# Mutating a nanobody against a glutaredoxin

The target is glutaredoxin from Sanguibacter gelidistatuariae: MVGTSAQTNRGDHVTTPTAPALTVTVVTANACHHCHDAIDVLMKNALSYQIDVREVPSSCAEGRELIATHRPPMSPLVLINGEYFSSGRLPRKKLRDYLNAHATPVVVDSDLTPQAARHHG

The starting nanobody, numbered sequentially along its chain: QVKLQESGGGLVQPGESLTLSCAVSVRLDSIFKVGWYRQAPGKQREMVASIIVSGSTEYLDSVKGRFTVSRDNTKNTVKLQMNSLKPEDTAIYYCNAYQRRGGRLREYWGQGTQVTVSS

Every structure and binding outcome here is computed, not measured.

1. Q: The binder's Arg100, in CDR3, forms a salt bridge with target Asp52 and a hydrogen bond to the backbone of target Ile51. Predicted gain, loss or no change from Arg100Ser? A: A large loss. No reliable bound arrangement emerges. Serine is probably too short to reach either partner, and it has no charge to offer the aspartate.

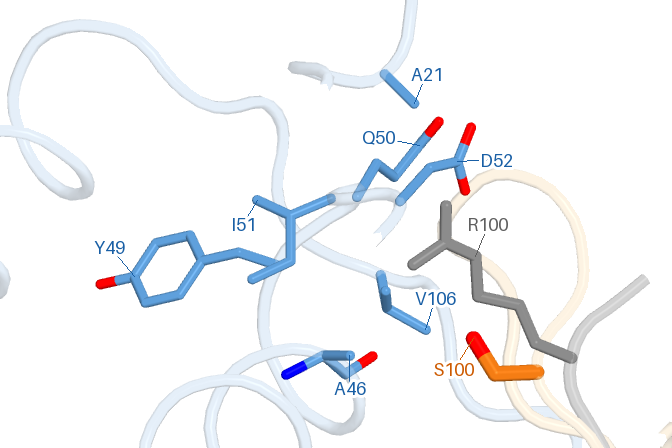
Arg100Ser overlaid on the earlier pose near target Ile51 and Asp52, with the old side chain gray, the new one orange and target residues blue. Throughout, dashed lines are the polar contacts of just the one model drawn; some don't hold up in repeat predictions, and the text doesn't count them.

2. Q: The binder's Lys33, in CDR1, rests against target Leu47. Its CDR3 Leu105 contacts target Leu47, Val106 and Val108 and pairs backbones with target Val107 and Asp109. How does Lys33Gln/Leu105Pro stack up on predicted binding? A: Far behind the starting design, with no convincing pose. Proline lacks the amide hydrogen that such pairing uses, which makes it a suspect, though either mutation could contribute.

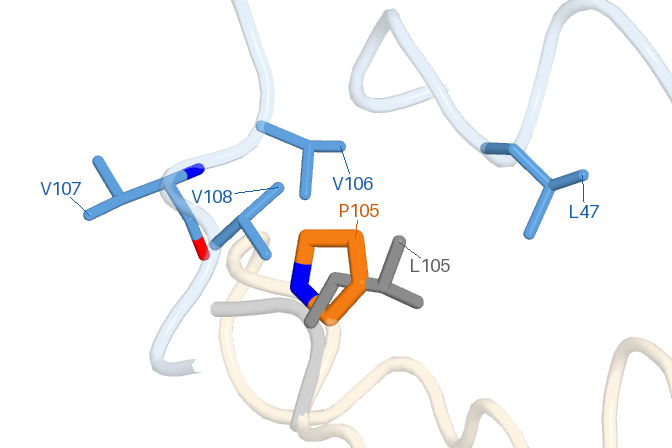
Leu105Pro overlaid on the earlier pose, beside target Leu47, Val106, Val107 and Val108.

3. Q: The binder's Phe32, in CDR1, lies against Ala46 and Leu47 on a target helix. Does Phe32Leu make a better binder in the model? A: Yes, a much better one, and it becomes the current lead. Leucine touches the same two residues, so the contacts alone don't explain the gain. A smaller, more flexible hydrophobic side chain may simply fit better.

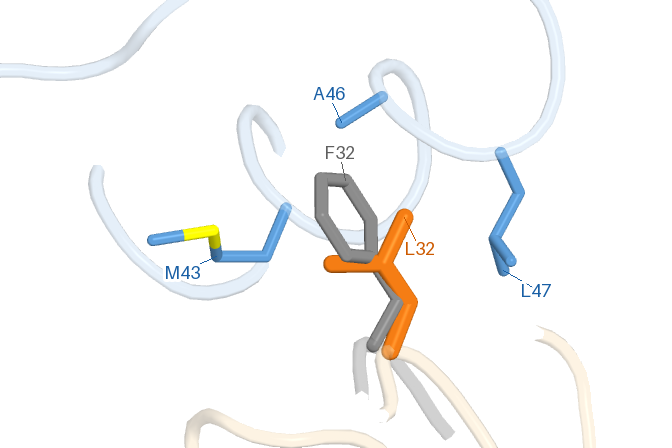
Phe32Leu beside target Met43, Ala46 and Leu47.

4. Q: The binder's Ser56, in CDR2, only grazes target Asp40 and Lys44. Is Ser56Ile predicted to hold the target more tightly? A: Seemingly not; its grip loosens sharply. Isoleucine meets target Asp40 and binder Glu58 gains a salt bridge to target Lys44, but binder Ile52 loses contact with that lysine. A side chain that branches close to the backbone may sit awkwardly in this loop.

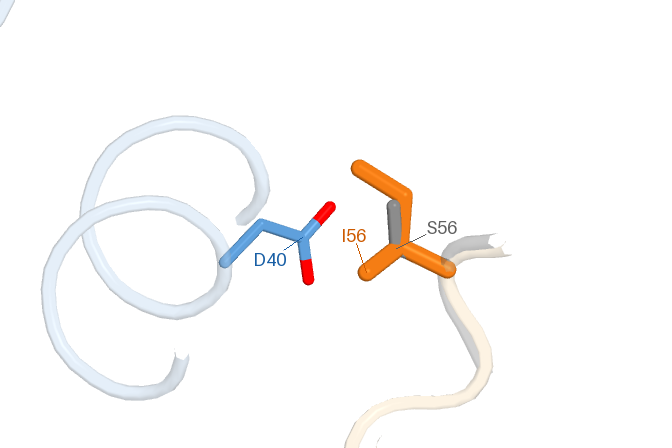
Ser56Ile beside target Asp40, with the old binder overlaid on the new pose.

5. Q: The binder's Ile52, in CDR2, leans on target Lys44. Gain, loss or no change in predicted binding from Ile52Thr? A: A loss. Threonine makes no lasting contact and the binder shifts, although its Ser56 picks up a hydrogen bond to target Lys44. The larger, greasier isoleucine probably suits the hydrocarbon stem of that lysine better.

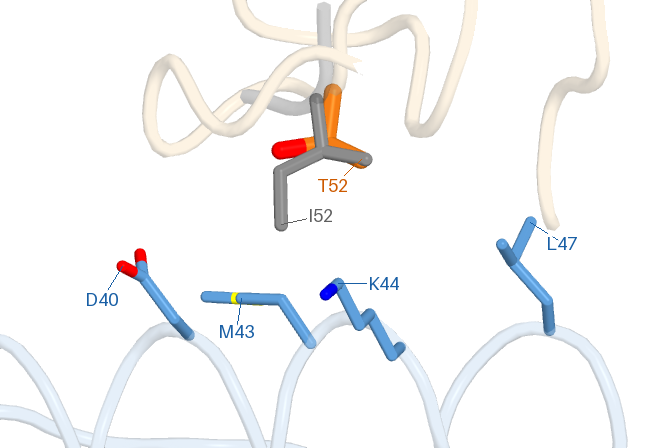
Ile52Thr near target Asp40, Met43, Lys44 and Leu47.

6. Q: The binder's Ser54, in CDR2, hydrogen-bonds to target Asp40 and touches target Met43, while its Leu105 contacts target Leu47, Val106 and Val108. How does Ser54Tyr/Leu105Val compare with the current lead? A: Behind it on predicted binding. Tyrosine reaches target His36, Ile39 and Glu55, and CDR2 gains backbone hydrogen bonds to target Asp40. Valine keeps the backbone pairing but loses target Val108. That thinner hydrophobic packing may outweigh the additions, though the two effects can't be separated.

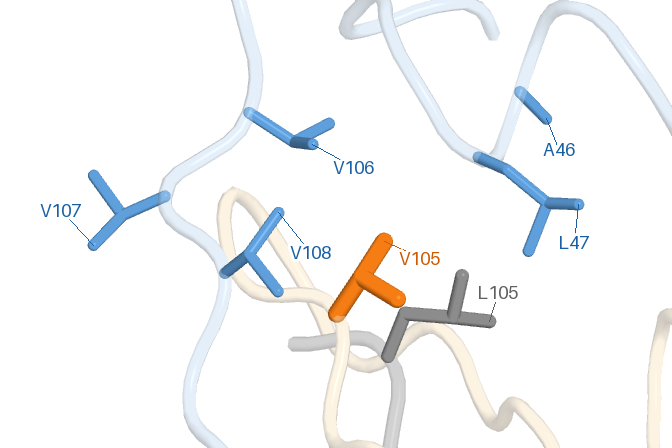
Leu105Val among target Leu47, Val106, Val107 and Val108.

7. Q: The binder's Arg104, in CDR3, lies along target Val107 and forms a salt bridge with target Asp109. Does Arg104Glu improve the binder's predicted affinity? A: No, it lowers it. Glutamate puts a negative charge close to target Asp109, likely turning attraction into repulsion. A new hydrogen bond from binder Glu107 to target Ser110 doesn't make up the difference.

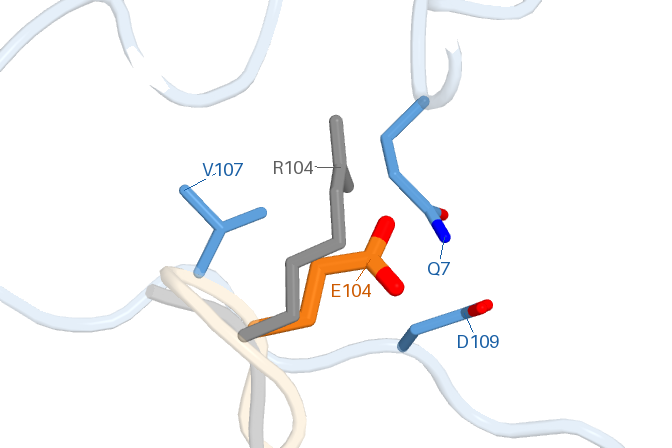
Arg104Glu near target Val107 and Asp109, with the old binder overlaid on the new pose.

8. Q: The binder's Leu105 nestles among target Leu47, Val106 and Val108. Does Leu105Trp cling more tightly in the model? A: Seemingly not; its grip is far weaker, and the model can't place the binder with confidence. Tryptophan is hydrophobic too, but its double ring is probably too big for the space and may disturb the backbone pairing.

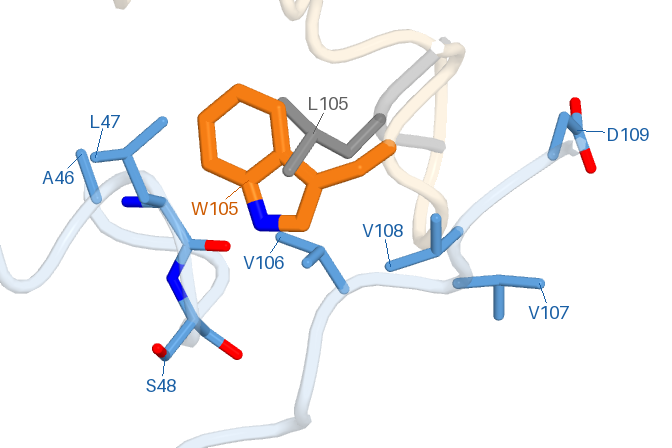
Leu105Trp overlaid on the earlier pose, among target Leu47, Val106 and Val108.

9. Q: In the current lead, binder Arg100 touches target Gln50 as well as bonding to target Ile51 and Asp52. Predicted gain, loss or no change from Arg100Ile? A: A loss. Isoleucine settles against target Val106, the pose moves, and binder Leu105 parts from target Leu47. Like serine, isoleucine can't supply arginine's long reach and positive charge, which this site seems to favor.

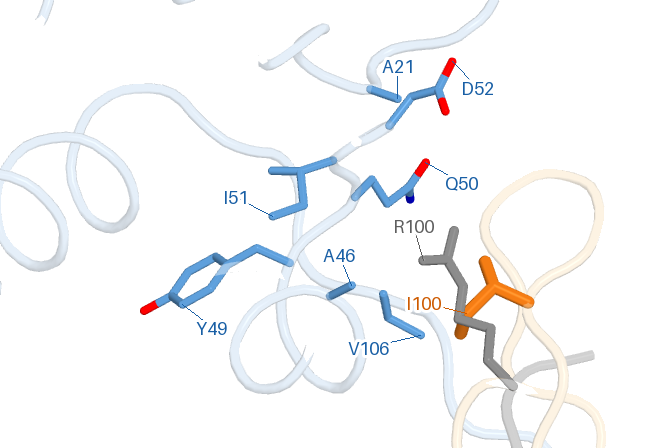
Arg100Ile near target Gln50, Ile51, Asp52 and Val106.

10. Q: The binder's Arg104 touches target Val107 and pairs with target Asp109, while its CDR3 Tyr108 just brushes target Asp111. Where does Arg104Lys/Tyr108Arg stand on predicted binding? A: Ahead, and both mutations carry forward. Lysine rests against target Asp109 without the salt bridge, arginine meets target Asp111, and binder Glu107 touches and hydrogen-bonds to target Ser110. Extra positive charge plausibly suits this acidic stretch, but neither mutation can be credited alone.

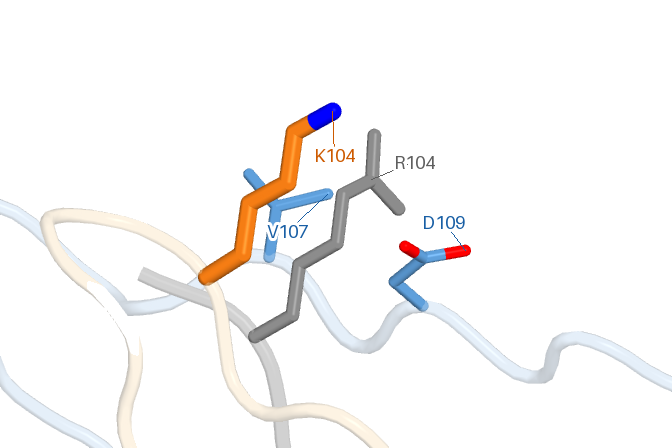
Arg104Lys beside target Val107 and Asp109.

11. Q: The binder's Glu107, in CDR3, has those contacts with target Ser110 and a backbone hydrogen bond with target Asp109. Does Glu107Tyr make for a better predicted binder? A: No, a much worse one, with no dependable pose. A rigid aromatic ring may be hard to accommodate where a slim, flexible side chain lay along the target.

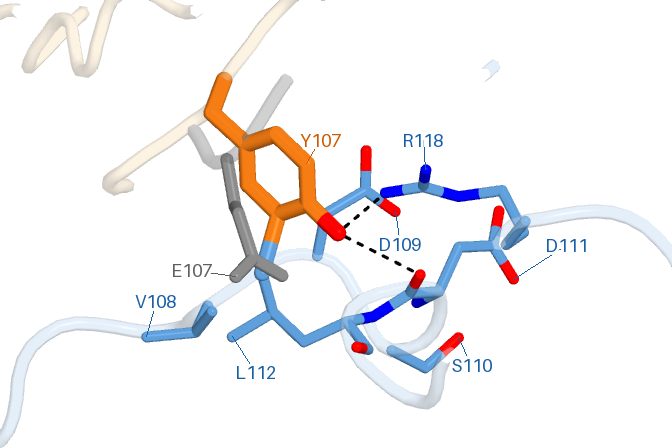
Glu107Tyr near target Asp109, Ser110 and Asp111.

12. Q: The binder's Ser56 still sits at the fringe of target Asp40 and Lys44. Is Ser56Leu expected to hold on more tightly? A: Seemingly not; its grip stays similar, and serine is kept. Leucine touches both residues. Binder Ile52 and Ser54 gain packing on the target helix, but Ser54 loses a backbone hydrogen bond to target His36, so the changes may cancel. Since leucine is tolerated, isoleucine's trouble was probably shape rather than size.

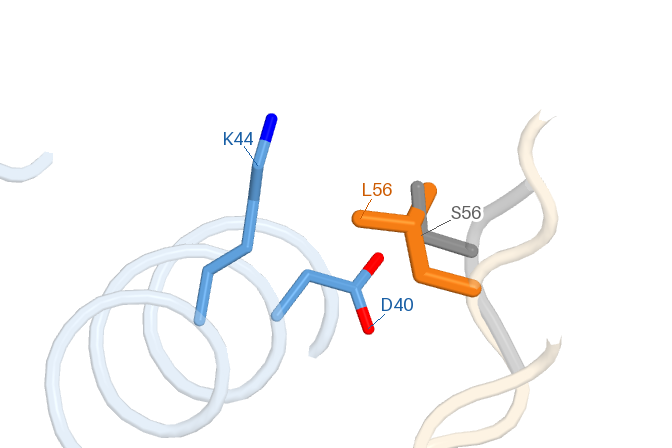
Ser56Leu beside target Asp40 and Lys44.

13. Q: The binder's Ser54 hydrogen-bonds to target Asp40 and, through the backbone, to target His36. Gain, loss or no change in the model from Ser54Asp? A: A heavy loss, leaving no credible bound arrangement. Serine's hydroxyl can donate a hydrogen bond to target Asp40, whereas a second aspartate would likely repel it.

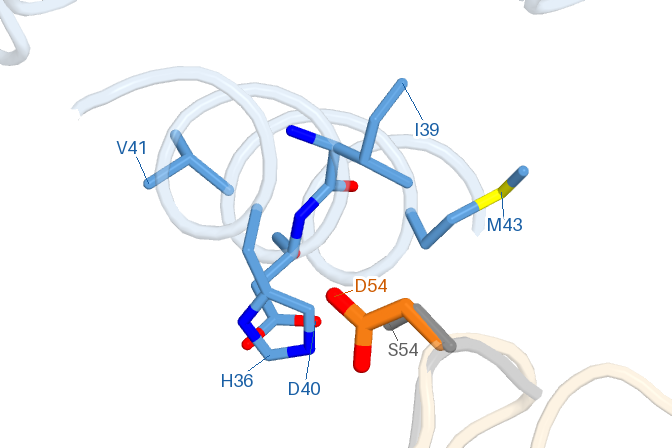
Ser54Asp overlaid on the earlier pose, near target His36, Ile39 and Asp40.

14. Q: The binder's Tyr98, in CDR3, presses against target Leu47. How does Tyr98Ile measure up to the current lead on predicted binding? A: Far behind it. Isoleucine hardly reaches that leucine and the pose shifts. Binder Ser54, Leu105 and Glu107 lose contacts with target His36, Val108 and Asp109, respectively. The broad ring may help position both loops.

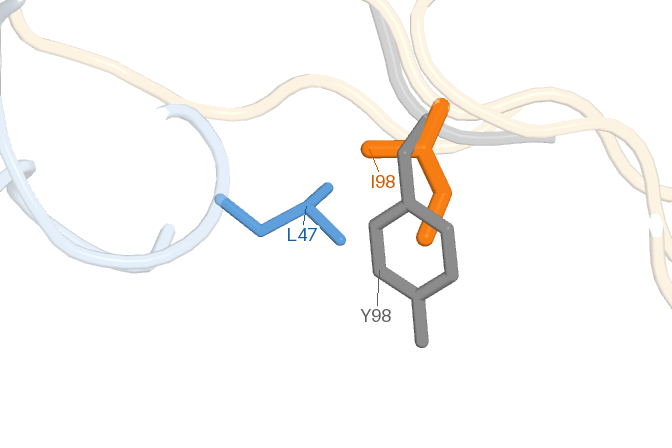
Tyr98Ile beside target Leu47.

15. Q: The binder's Lys33 contacts target Leu47, and its Arg108 contacts target Asp111. Is Lys33Ile/Arg108Tyr predicted to be a better binder? A: No, a far worse one. Isoleucine still touches target Leu47, but tyrosine finds no stable partner. The pose moves, and binder Ser54 and Glu107 lose hydrogen bonds. Earlier leads managed with Tyr108, which casts suspicion on Lys33Ile without isolating it.

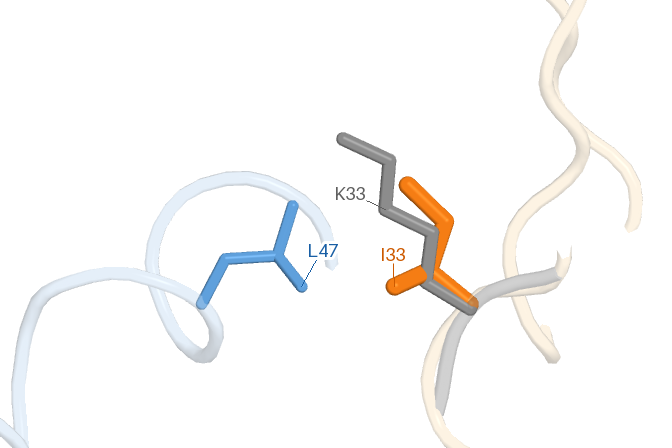
Lys33Ile beside target Leu47, with the old binder overlaid on the new pose.

16. Q: The binder's Gly103, in CDR3, makes a backbone hydrogen bond with target Val107. Does Gly103Pro tighten the modelled hold? A: Seemingly yes, and it becomes the current lead. Proline keeps the same bond, so no new contact accounts for the gain. Its ring may stiffen the loop in a shape ready for pairing, while its carbonyl can still accept a hydrogen bond.

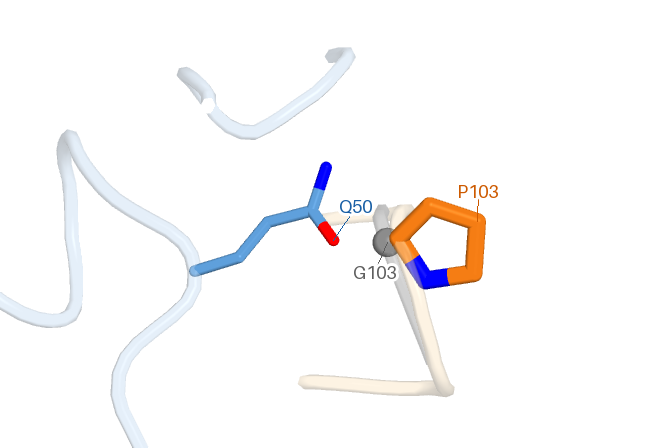
Gly103Pro near target Gln50.

17. Q: The binder's Gly55, in CDR2, skims target Asp40, while its Glu107 hydrogen-bonds to target Asp109 and Ser110. Predicted gain, loss or no change from Gly55Asp/Glu107Lys? A: Essentially no change, so the current lead stands. Aspartate has no consistent target contact. Lysine loses the hydrogen bond to target Ser110 but still touches it, and pairs backbones with target Asp109 and Asp111. Binder Leu105 slips off target Val108. These gains and losses may offset each other.

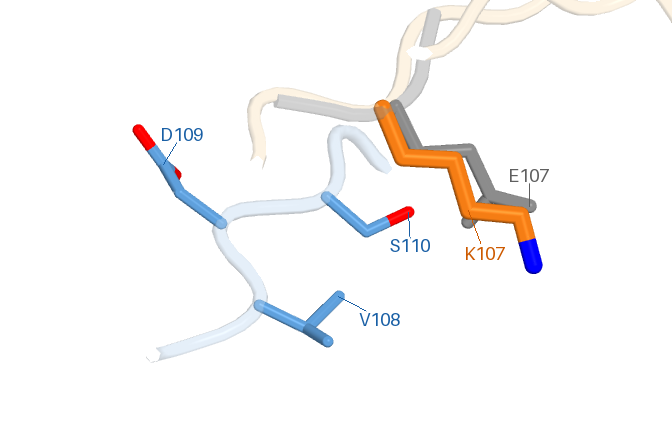
Glu107Lys beside target Val108, Asp109 and Ser110.

The best design carries Phe32Leu/Gly103Pro/Arg104Lys/Tyr108Arg and is predicted, with a confident interface, to bind far better than the start: QVKLQESGGGLVQPGESLTLSCAVSVRLDSILKVGWYRQAPGKQREMVASIIVSGSTEYLDSVKGRFTVSRDNTKNTVKLQMNSLKPEDTAIYYCNAYQRRGPKLRERWGQGTQVTVSS

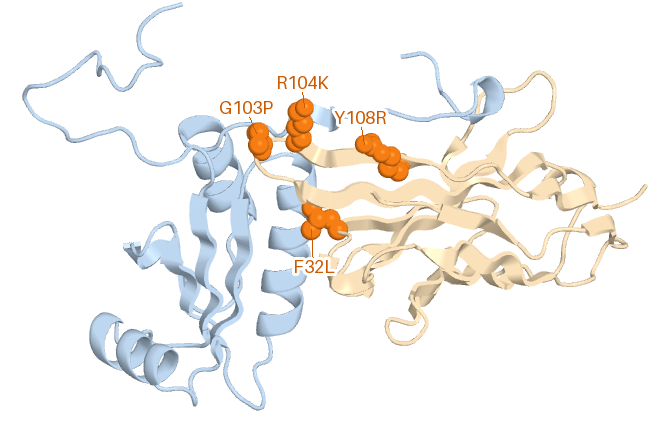
The final complex, with the target pale blue, the binder pale orange and the side chains that differ from the start as orange spheres.

So what does this target want? The predictions favor a close hydrophobic fit around target Leu47, supplied by the binder's Leu32, Lys33, Tyr98 and Leu105. Leucine beats phenylalanine at binder position 32, tyrosine beats isoleucine at 98, and every variant replacing Lys33 or Leu105 falls behind, though most carry a second mutation.

They also favor a CDR3 that pairs backbones with target Val107 and Asp109, with proline at binder position 103 and a flexible side chain at 107. Positive charge suits the target's acidic spots: binder Arg100 at target Asp52 and, as a pair, binder Lys104 and Arg108 at target Asp109 and Asp111. In CDR2, they favor hydrophobic Ile52 against target Lys44 and a small hydrogen-bond donor, Ser54, at target Asp40.

The changes to avoid, by these predictions, are acidic side chains at binder positions 54 and 104, bulky rings at 105 and 107, isoleucine at 56, and giving up Arg100.